# A nanobody against a gammaproteobacterial peroxiredoxin

The nanobody covered a pair of strands and their connecting loop on a peroxiredoxin from Gammaproteobacteria, along with neighbouring loops and the start of a helix. This surface mixed lysines and arginines with exposed hydrophobic side chains.

Target sequence: AKQSEKGLILYFYPKDNTSGCSVQAQDFSQHLTQLQQLGYQVIGVSRDSIKSHEKFIANQQINFALVSDTDEQLCQYFGIIAEKKLYGKVSLGVVRSTLIFDNAGKLVYEMRNVRAKGHMDKLLAILPTL

Starting nanobody (VHH): QVQLVESGGGLVQAGGSLRLSCAASGLTVSLYVMGWFRQAPGKEREFVAGIDDDGFLFYADSVKGRFTISRDNSKNTQYLQMNSLKPEDTAVYYCAASYPRTGASYSDFDYWGQGTQVTVSS

The predicted pose of the binder on its target:
Amino acid sequence: AKQSEKGLILYFYPKDNTSGCSVQAQDFSQHLTQLQQLGYQVIGVSRDSIKSHEKFIANQQINFALVSDTDEQLCQYFGIIAEKKLYGKVSLGVVRSTLIFDNAGKLVYEMRNVRAKGHMDKLLAILPTL
Amino acid sequence: QVQLVESGGGLVQAGGSLRLSCAASGLTVSLYVMGWFRQAPGKEREFVAGIDDDGFLFYADSVKGRFTISRDNSKNTQYLQMNSLKPEDTAVYYCAASYPRTGASYSDFDYWGQGTQVTVSS
């Protein structure tokens, strides 16, 4: 059976080639073997174009797949677009989130509005419990 | 020591454009919430525009569609492109920076520049 293939980690990030998104991508790349040994594939999602993703992959030597969600279908479906406020002014955008699916495609865990720094530690702590 | 130094202010006719720059030292602009504020004579300082560490953009209603905030990480500088300027945009413009927080709201800025004068003549 494919129980060693436990599922998919789908993470959403605001924008290629920003400091936080680069840290997060580097963390996933550095831990990819460990995540795969836990049974998970990793896919990153942003609203950036395919060309932007190609540059981001090259710049950060990303070793997992990125999905270009330029029409926001994935972001809207999973409720990733959310409001942030600064001095009472509202901005809508992609909120940094990680969704974990089992091998049947069922969402089994979600981490929303996360910080890039420290996120991998929290993810690695929860994955074995799933 | 954090320093924020504004430049690019000046006198411009109504309908014109200016680009303000804020060069930062002692912090990395891409890791902070960056903002622009302005203060006209006899008025309280007001928020103009902001860009957070995740790239979310925020604008006061009075400037939305006319002003664009951006940053150039290689120069550690943020910018405010001001188009379609009006006399009511006349003010001292301040660059500001805040340590990033988790969550959807920010209420205070930690660091401030000394300001640059923008004067829009009718």

Nothing was measured in a lab: structures were predicted, and each effect was judged from the model's rating of the interface. Each variant was made from, and compared with, the best design so far, called the reference. Numbering runs sequentially along each chain rather than by an antibody scheme.

## CDR2 and the target's strands

Binder D52, in CDR2, formed a salt bridge with target K84. The variant D52Y ranked worse than the starting design, and the model could not place it on the target with confidence. A bulky, neutral ring cannot pair with lysine as a carboxylate does, which probably explained the drop.

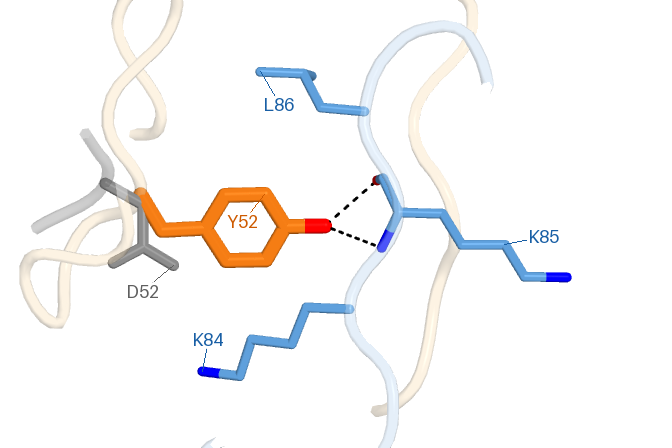
D52Y beside target K84, K85 and L86, with the old side chain in gray, the new one in orange and target residues in blue. These views use one predicted model apiece and draw its polar contacts as dashes; the text counts only contacts that most of the models share.

L31I + F58M changed a CDR1 leucine that rested against target S19 and a CDR2 phenylalanine that lay across target K84, K85, L86, K89, V90 and S91. Predicted binding was weaker, and no reliable pose emerged. Losing the broadly packed ring was a plausible cause, although the two mutations were not separated.

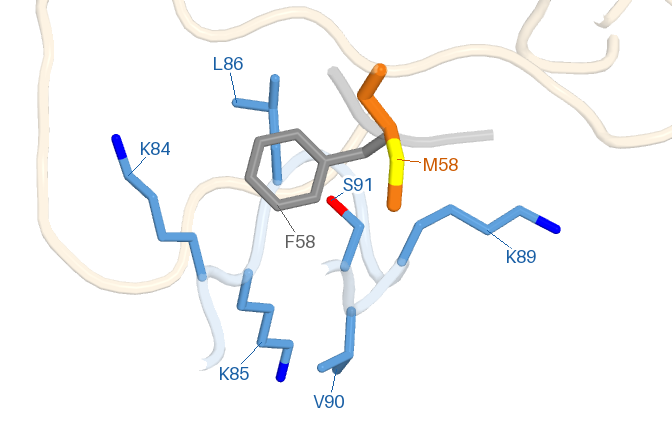
F58M with target K84, K85, L86, K89, V90 and S91.

D52Q put an amide in place of the binder carboxylate that paired with target K84. It was predicted to impair binding, and the complex was too uncertain to read. Glutamine and tyrosine differ greatly in shape, so the loss of negative charge was the simplest explanation for both.

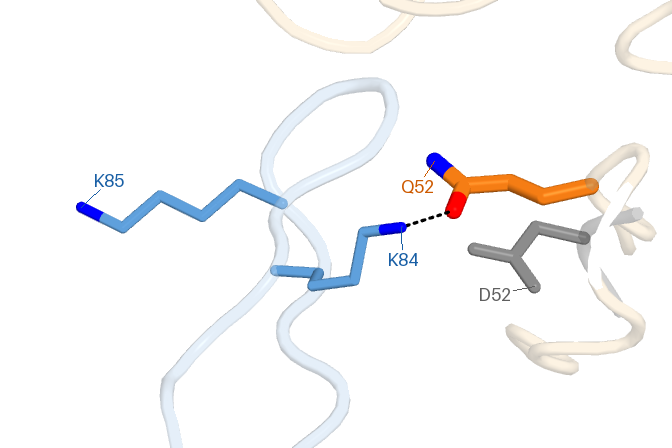
D52Q next to target K84 and K85.

F58Q replaced the binder ring spanning target K84 to L86 and K89 to S91. This variant ranked worse and gave no dependable pose. A flexible, polar side chain was probably a poor substitute for a flat ring against leucine, valine and the hydrocarbon stems of lysines.

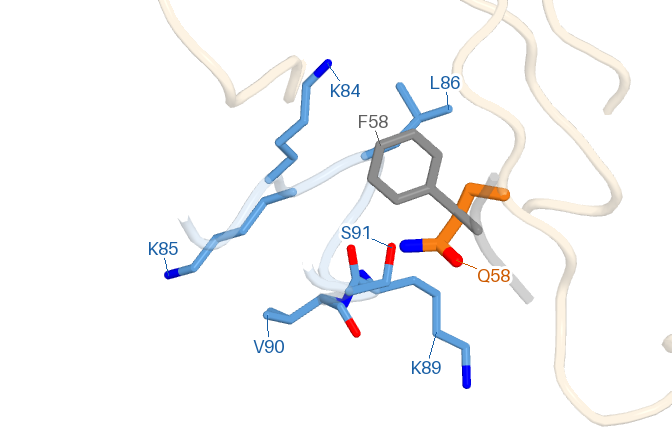
F58Q among target K84, K85, L86, K89, V90 and S91.

## Around target L86, Y87 and S19

S107L altered a CDR3 residue whose backbone hydrogen-bonded to target Y87. The mutation was predicted to be neutral and was not kept. Leucine made the same bond, and binder P100 gained contact with target R115. Because the bond came from the main chain, the side chain probably mattered little.

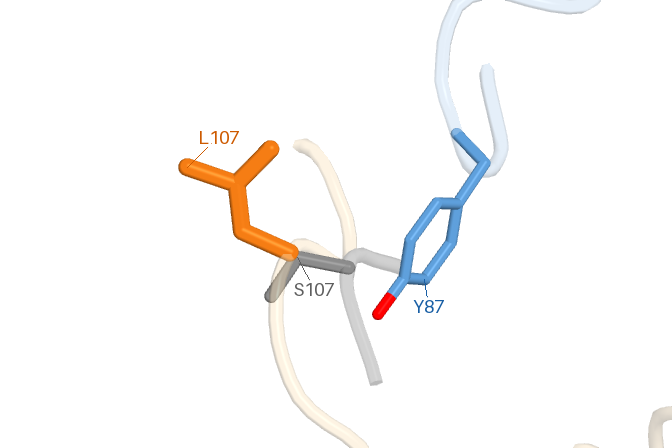
S107L beside target Y87.

In S30Y + Y106D, the original CDR1 serine had only grazed target S19, while the CDR3 tyrosine had leaned on target L86. The pair ranked about level with the starting design, which remained the reference. Binder Y30 lay against target T18 and S19 and hydrogen-bonded to S22, to the T18 backbone and, through its own backbone, to S19. Binder D106 made no lasting contact. A gain at one site may have offset a loss at the other, or neither may have mattered much.

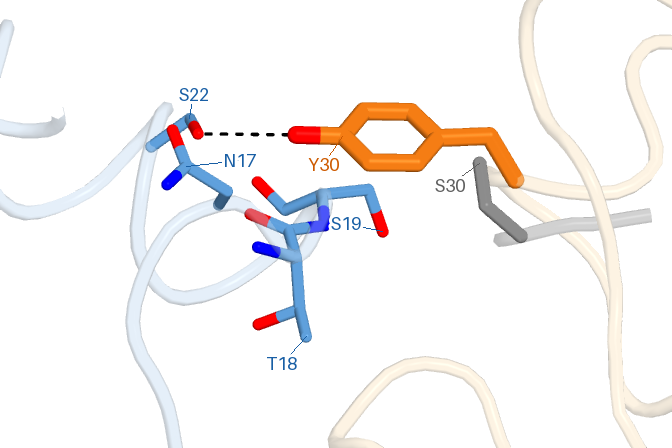
S30Y with target N17, T18, S19 and S22.

Y106T exchanged the binder tyrosine against target L86 for a small, branched residue. It was predicted to bind better and became the reference. Threonine still touched L86, so the contacts alone did not explain the gain. Its methyl group may have supplied the nonpolar contact that aspartate lacked, with less bulk than tyrosine.

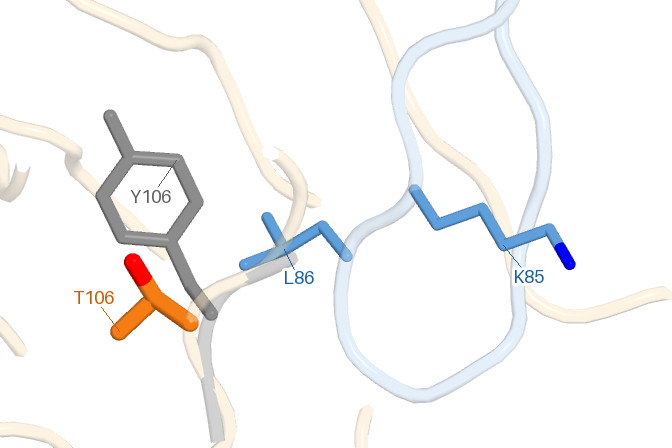
Y106T near target K85 and L86.

## The basic patch and the start of the helix

Binder D54, in CDR2, sat against target P14 and formed salt bridges with target K84 and R96. With D54N, predicted binding was far weaker, and the nanobody's placement became uncertain. Asparagine is nearly the same size as aspartate, which pointed to charge as the important property.

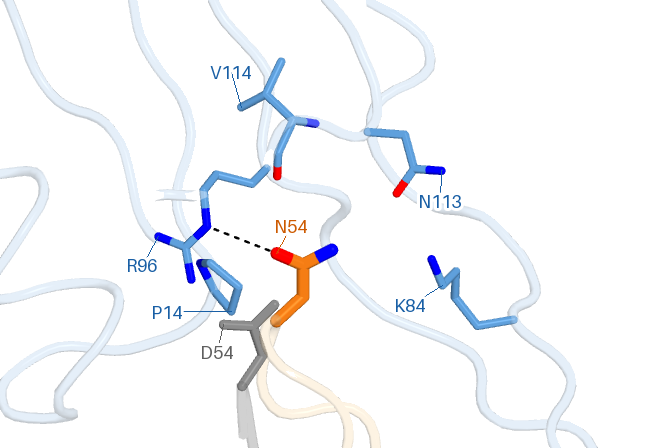
D54N with target P14, K84, R96, N113 and V114.

T28D + S30G changed two CDR1 residues: the threonine had no consistent target contact, and the serine only brushed target S19. The variant ranked better, and both mutations were carried forward. Binder D28 and framework N73 each gained a hydrogen bond to target S19, while binder G30 lightly touched S19 and G20. Aspartate often suits the start of a helix, and glycine may have let the loop adjust, but neither could be credited alone.

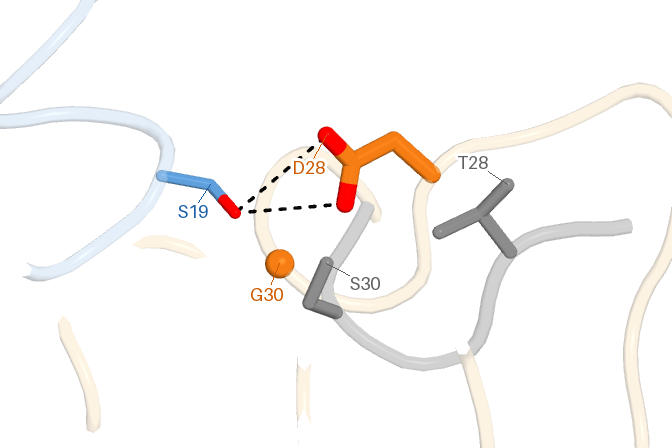
T28D + S30G beside target S19.

F56D + T102S replaced a CDR2 ring covering target K84 and S91 through V95, plus a CDR3 threonine in marginal contact with target N113 and R115. The combination was predicted to be deleterious. Binder D56 formed salt bridges with target R47 and K84 but gave up the packing along S91 to V95. Binder S102 had no persistent contact, and N73 lost its bond to target S19. The new charge pairs apparently did not repay the lost packing, though T102S may have contributed.

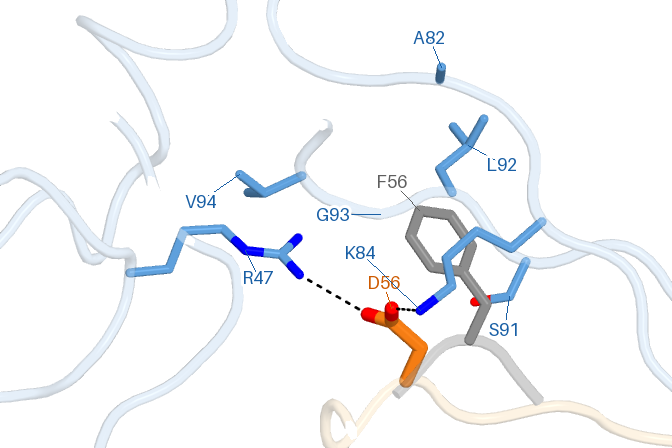
F56D with target R47, A82, K84, S91, L92, G93 and V94.

D54W put an indole where the binder aspartate had met target P14, K84 and R96. It ranked far worse, with no trustworthy model of the complex. Both a similarly sized and a much larger neutral residue had now fared badly, suggesting that this basic patch needed an acidic partner.

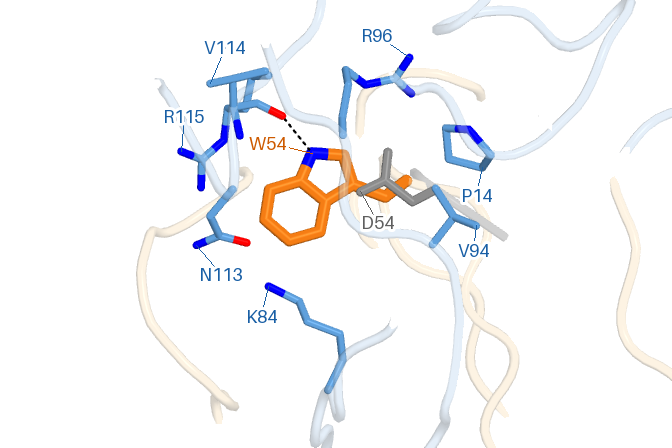
D54W among target P14, K84, V94, R96, N113, V114 and R115.

## CDR3 and the loop around target R115

G103P changed a CDR3 glycine that had scarcely reached target N113. Predicted binding was far stronger, and this variant became the reference. The proline settled against target L86, the backbone of binder Y99 hydrogen-bonded to target R115, and binder R101 bonded to the target N113 backbone. R101 also came close to the like-charged target K84, while binder F47 lost contact with target K89 and binder N73 lost its bond to S19. Proline restricts the backbone and may have held CDR3 in a shape that outweighed those costs.

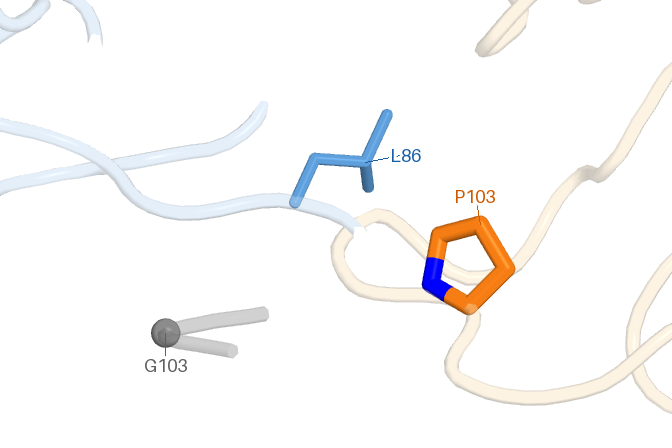
G103P beside target L86, with the old binder laid onto the new pose.

Y99P replaced the CDR3 tyrosine that lay against target R115 and bonded to it through the main chain. The variant was predicted to bind far worse. Binder P99 made no stable contact, and R101 lost its bond to the target N113 backbone and its proximity to K84 and R115. Binder P100 took over the contacts with R115, and N73 regained target S19. Removing the ring, constraining the backbone here, or both probably disturbed the loop's fit.

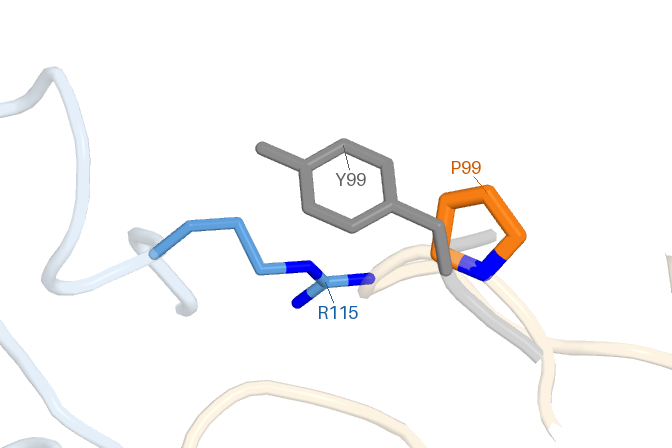
Y99P next to target R115.

## The CDR2 aromatics along the strands

F56D, this time alone, removed the binder ring lying over target K84 and S91 through V94. It was predicted to impair binding greatly. Aspartate engaged only K84, through packing and a salt bridge. A backbone bond to target Y87 was lost from binder S105, and another appeared at P103. The result supported the inference that covering this strand was worth more than an extra charge pair.

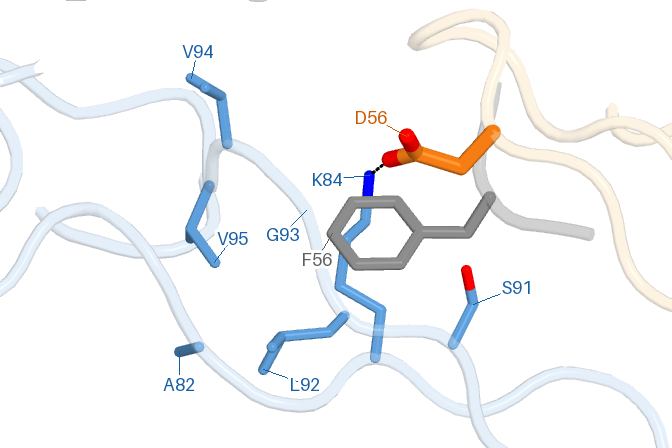
F56D with target A82, K84, S91, L92, G93, V94 and V95.

F58S put a small hydroxyl side chain in place of the binder ring bridging target K84 to L86 and K89 to S91. It ranked far worse, and the pose shifted. Serine touched target L86 and K89 and hydrogen-bonded to the L86 and Y87 backbones. Binder L31 moved from target S19 to V23, and binder L57 and N73 gained bonds to target K89 and S19, respectively. Binder D52 lost its salt bridge to K84, and D28 its bond to S19. The ring therefore seemed to help position the whole nanobody.

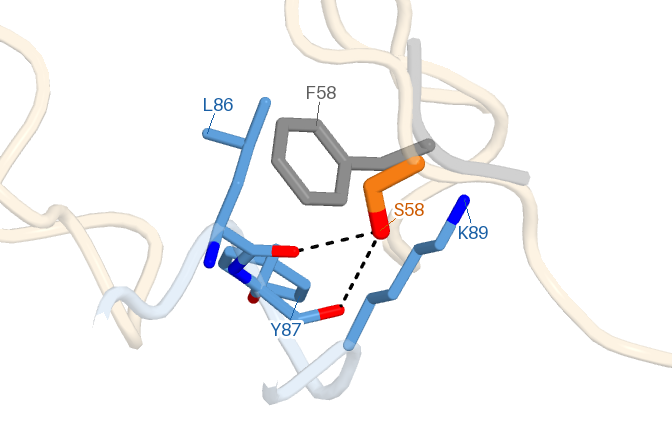
F58S with target L86, Y87 and K89, with the old binder laid onto the new pose.

## The interface as a whole

The best design carried T28D + S30G + G103P + Y106T. It ranked far better than the start, and its interface was predicted with confidence.

Final sequence: QVQLVESGGGLVQAGGSLRLSCAASGLDVGLYVMGWFRQAPGKEREFVAGIDDDGFLFYADSVKGRFTISRDNSKNTQYLQMNSLKPEDTAVYYCAASYPRTPASTSDFDYWGQGTQVTVSS

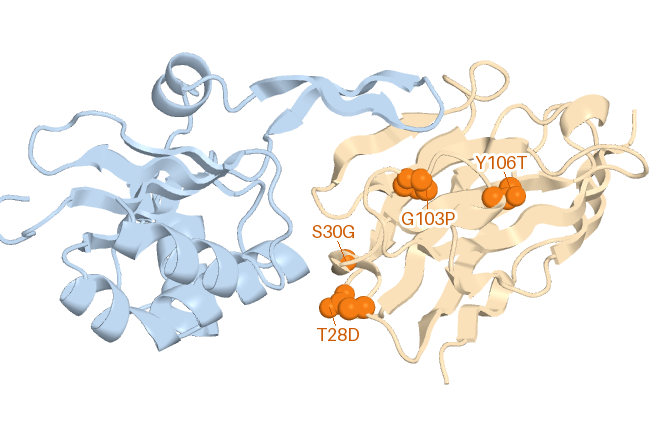
The final complex, with the target in pale blue, the binder in pale orange and the side chains that differ from the start as orange spheres.

The predictions favored a CDR2 with aspartates at binder positions 52 and 54, both facing target K84 and the latter also R96, and phenylalanines at 56 and 58 across the strands. In CDR3, they favored tyrosine at 99 against target R115, proline at 103 against target L86, and threonine at 106 near L86 and Y87. Position 107 tolerated serine or leucine. In CDR1, aspartate at 28 together with glycine at 30 suited the surface around target S19.

The predictions disfavored neutralizing either CDR2 aspartate, placing proline at 99, and trading either CDR2 ring for a polar side chain, even one that made new hydrogen bonds or salt bridges.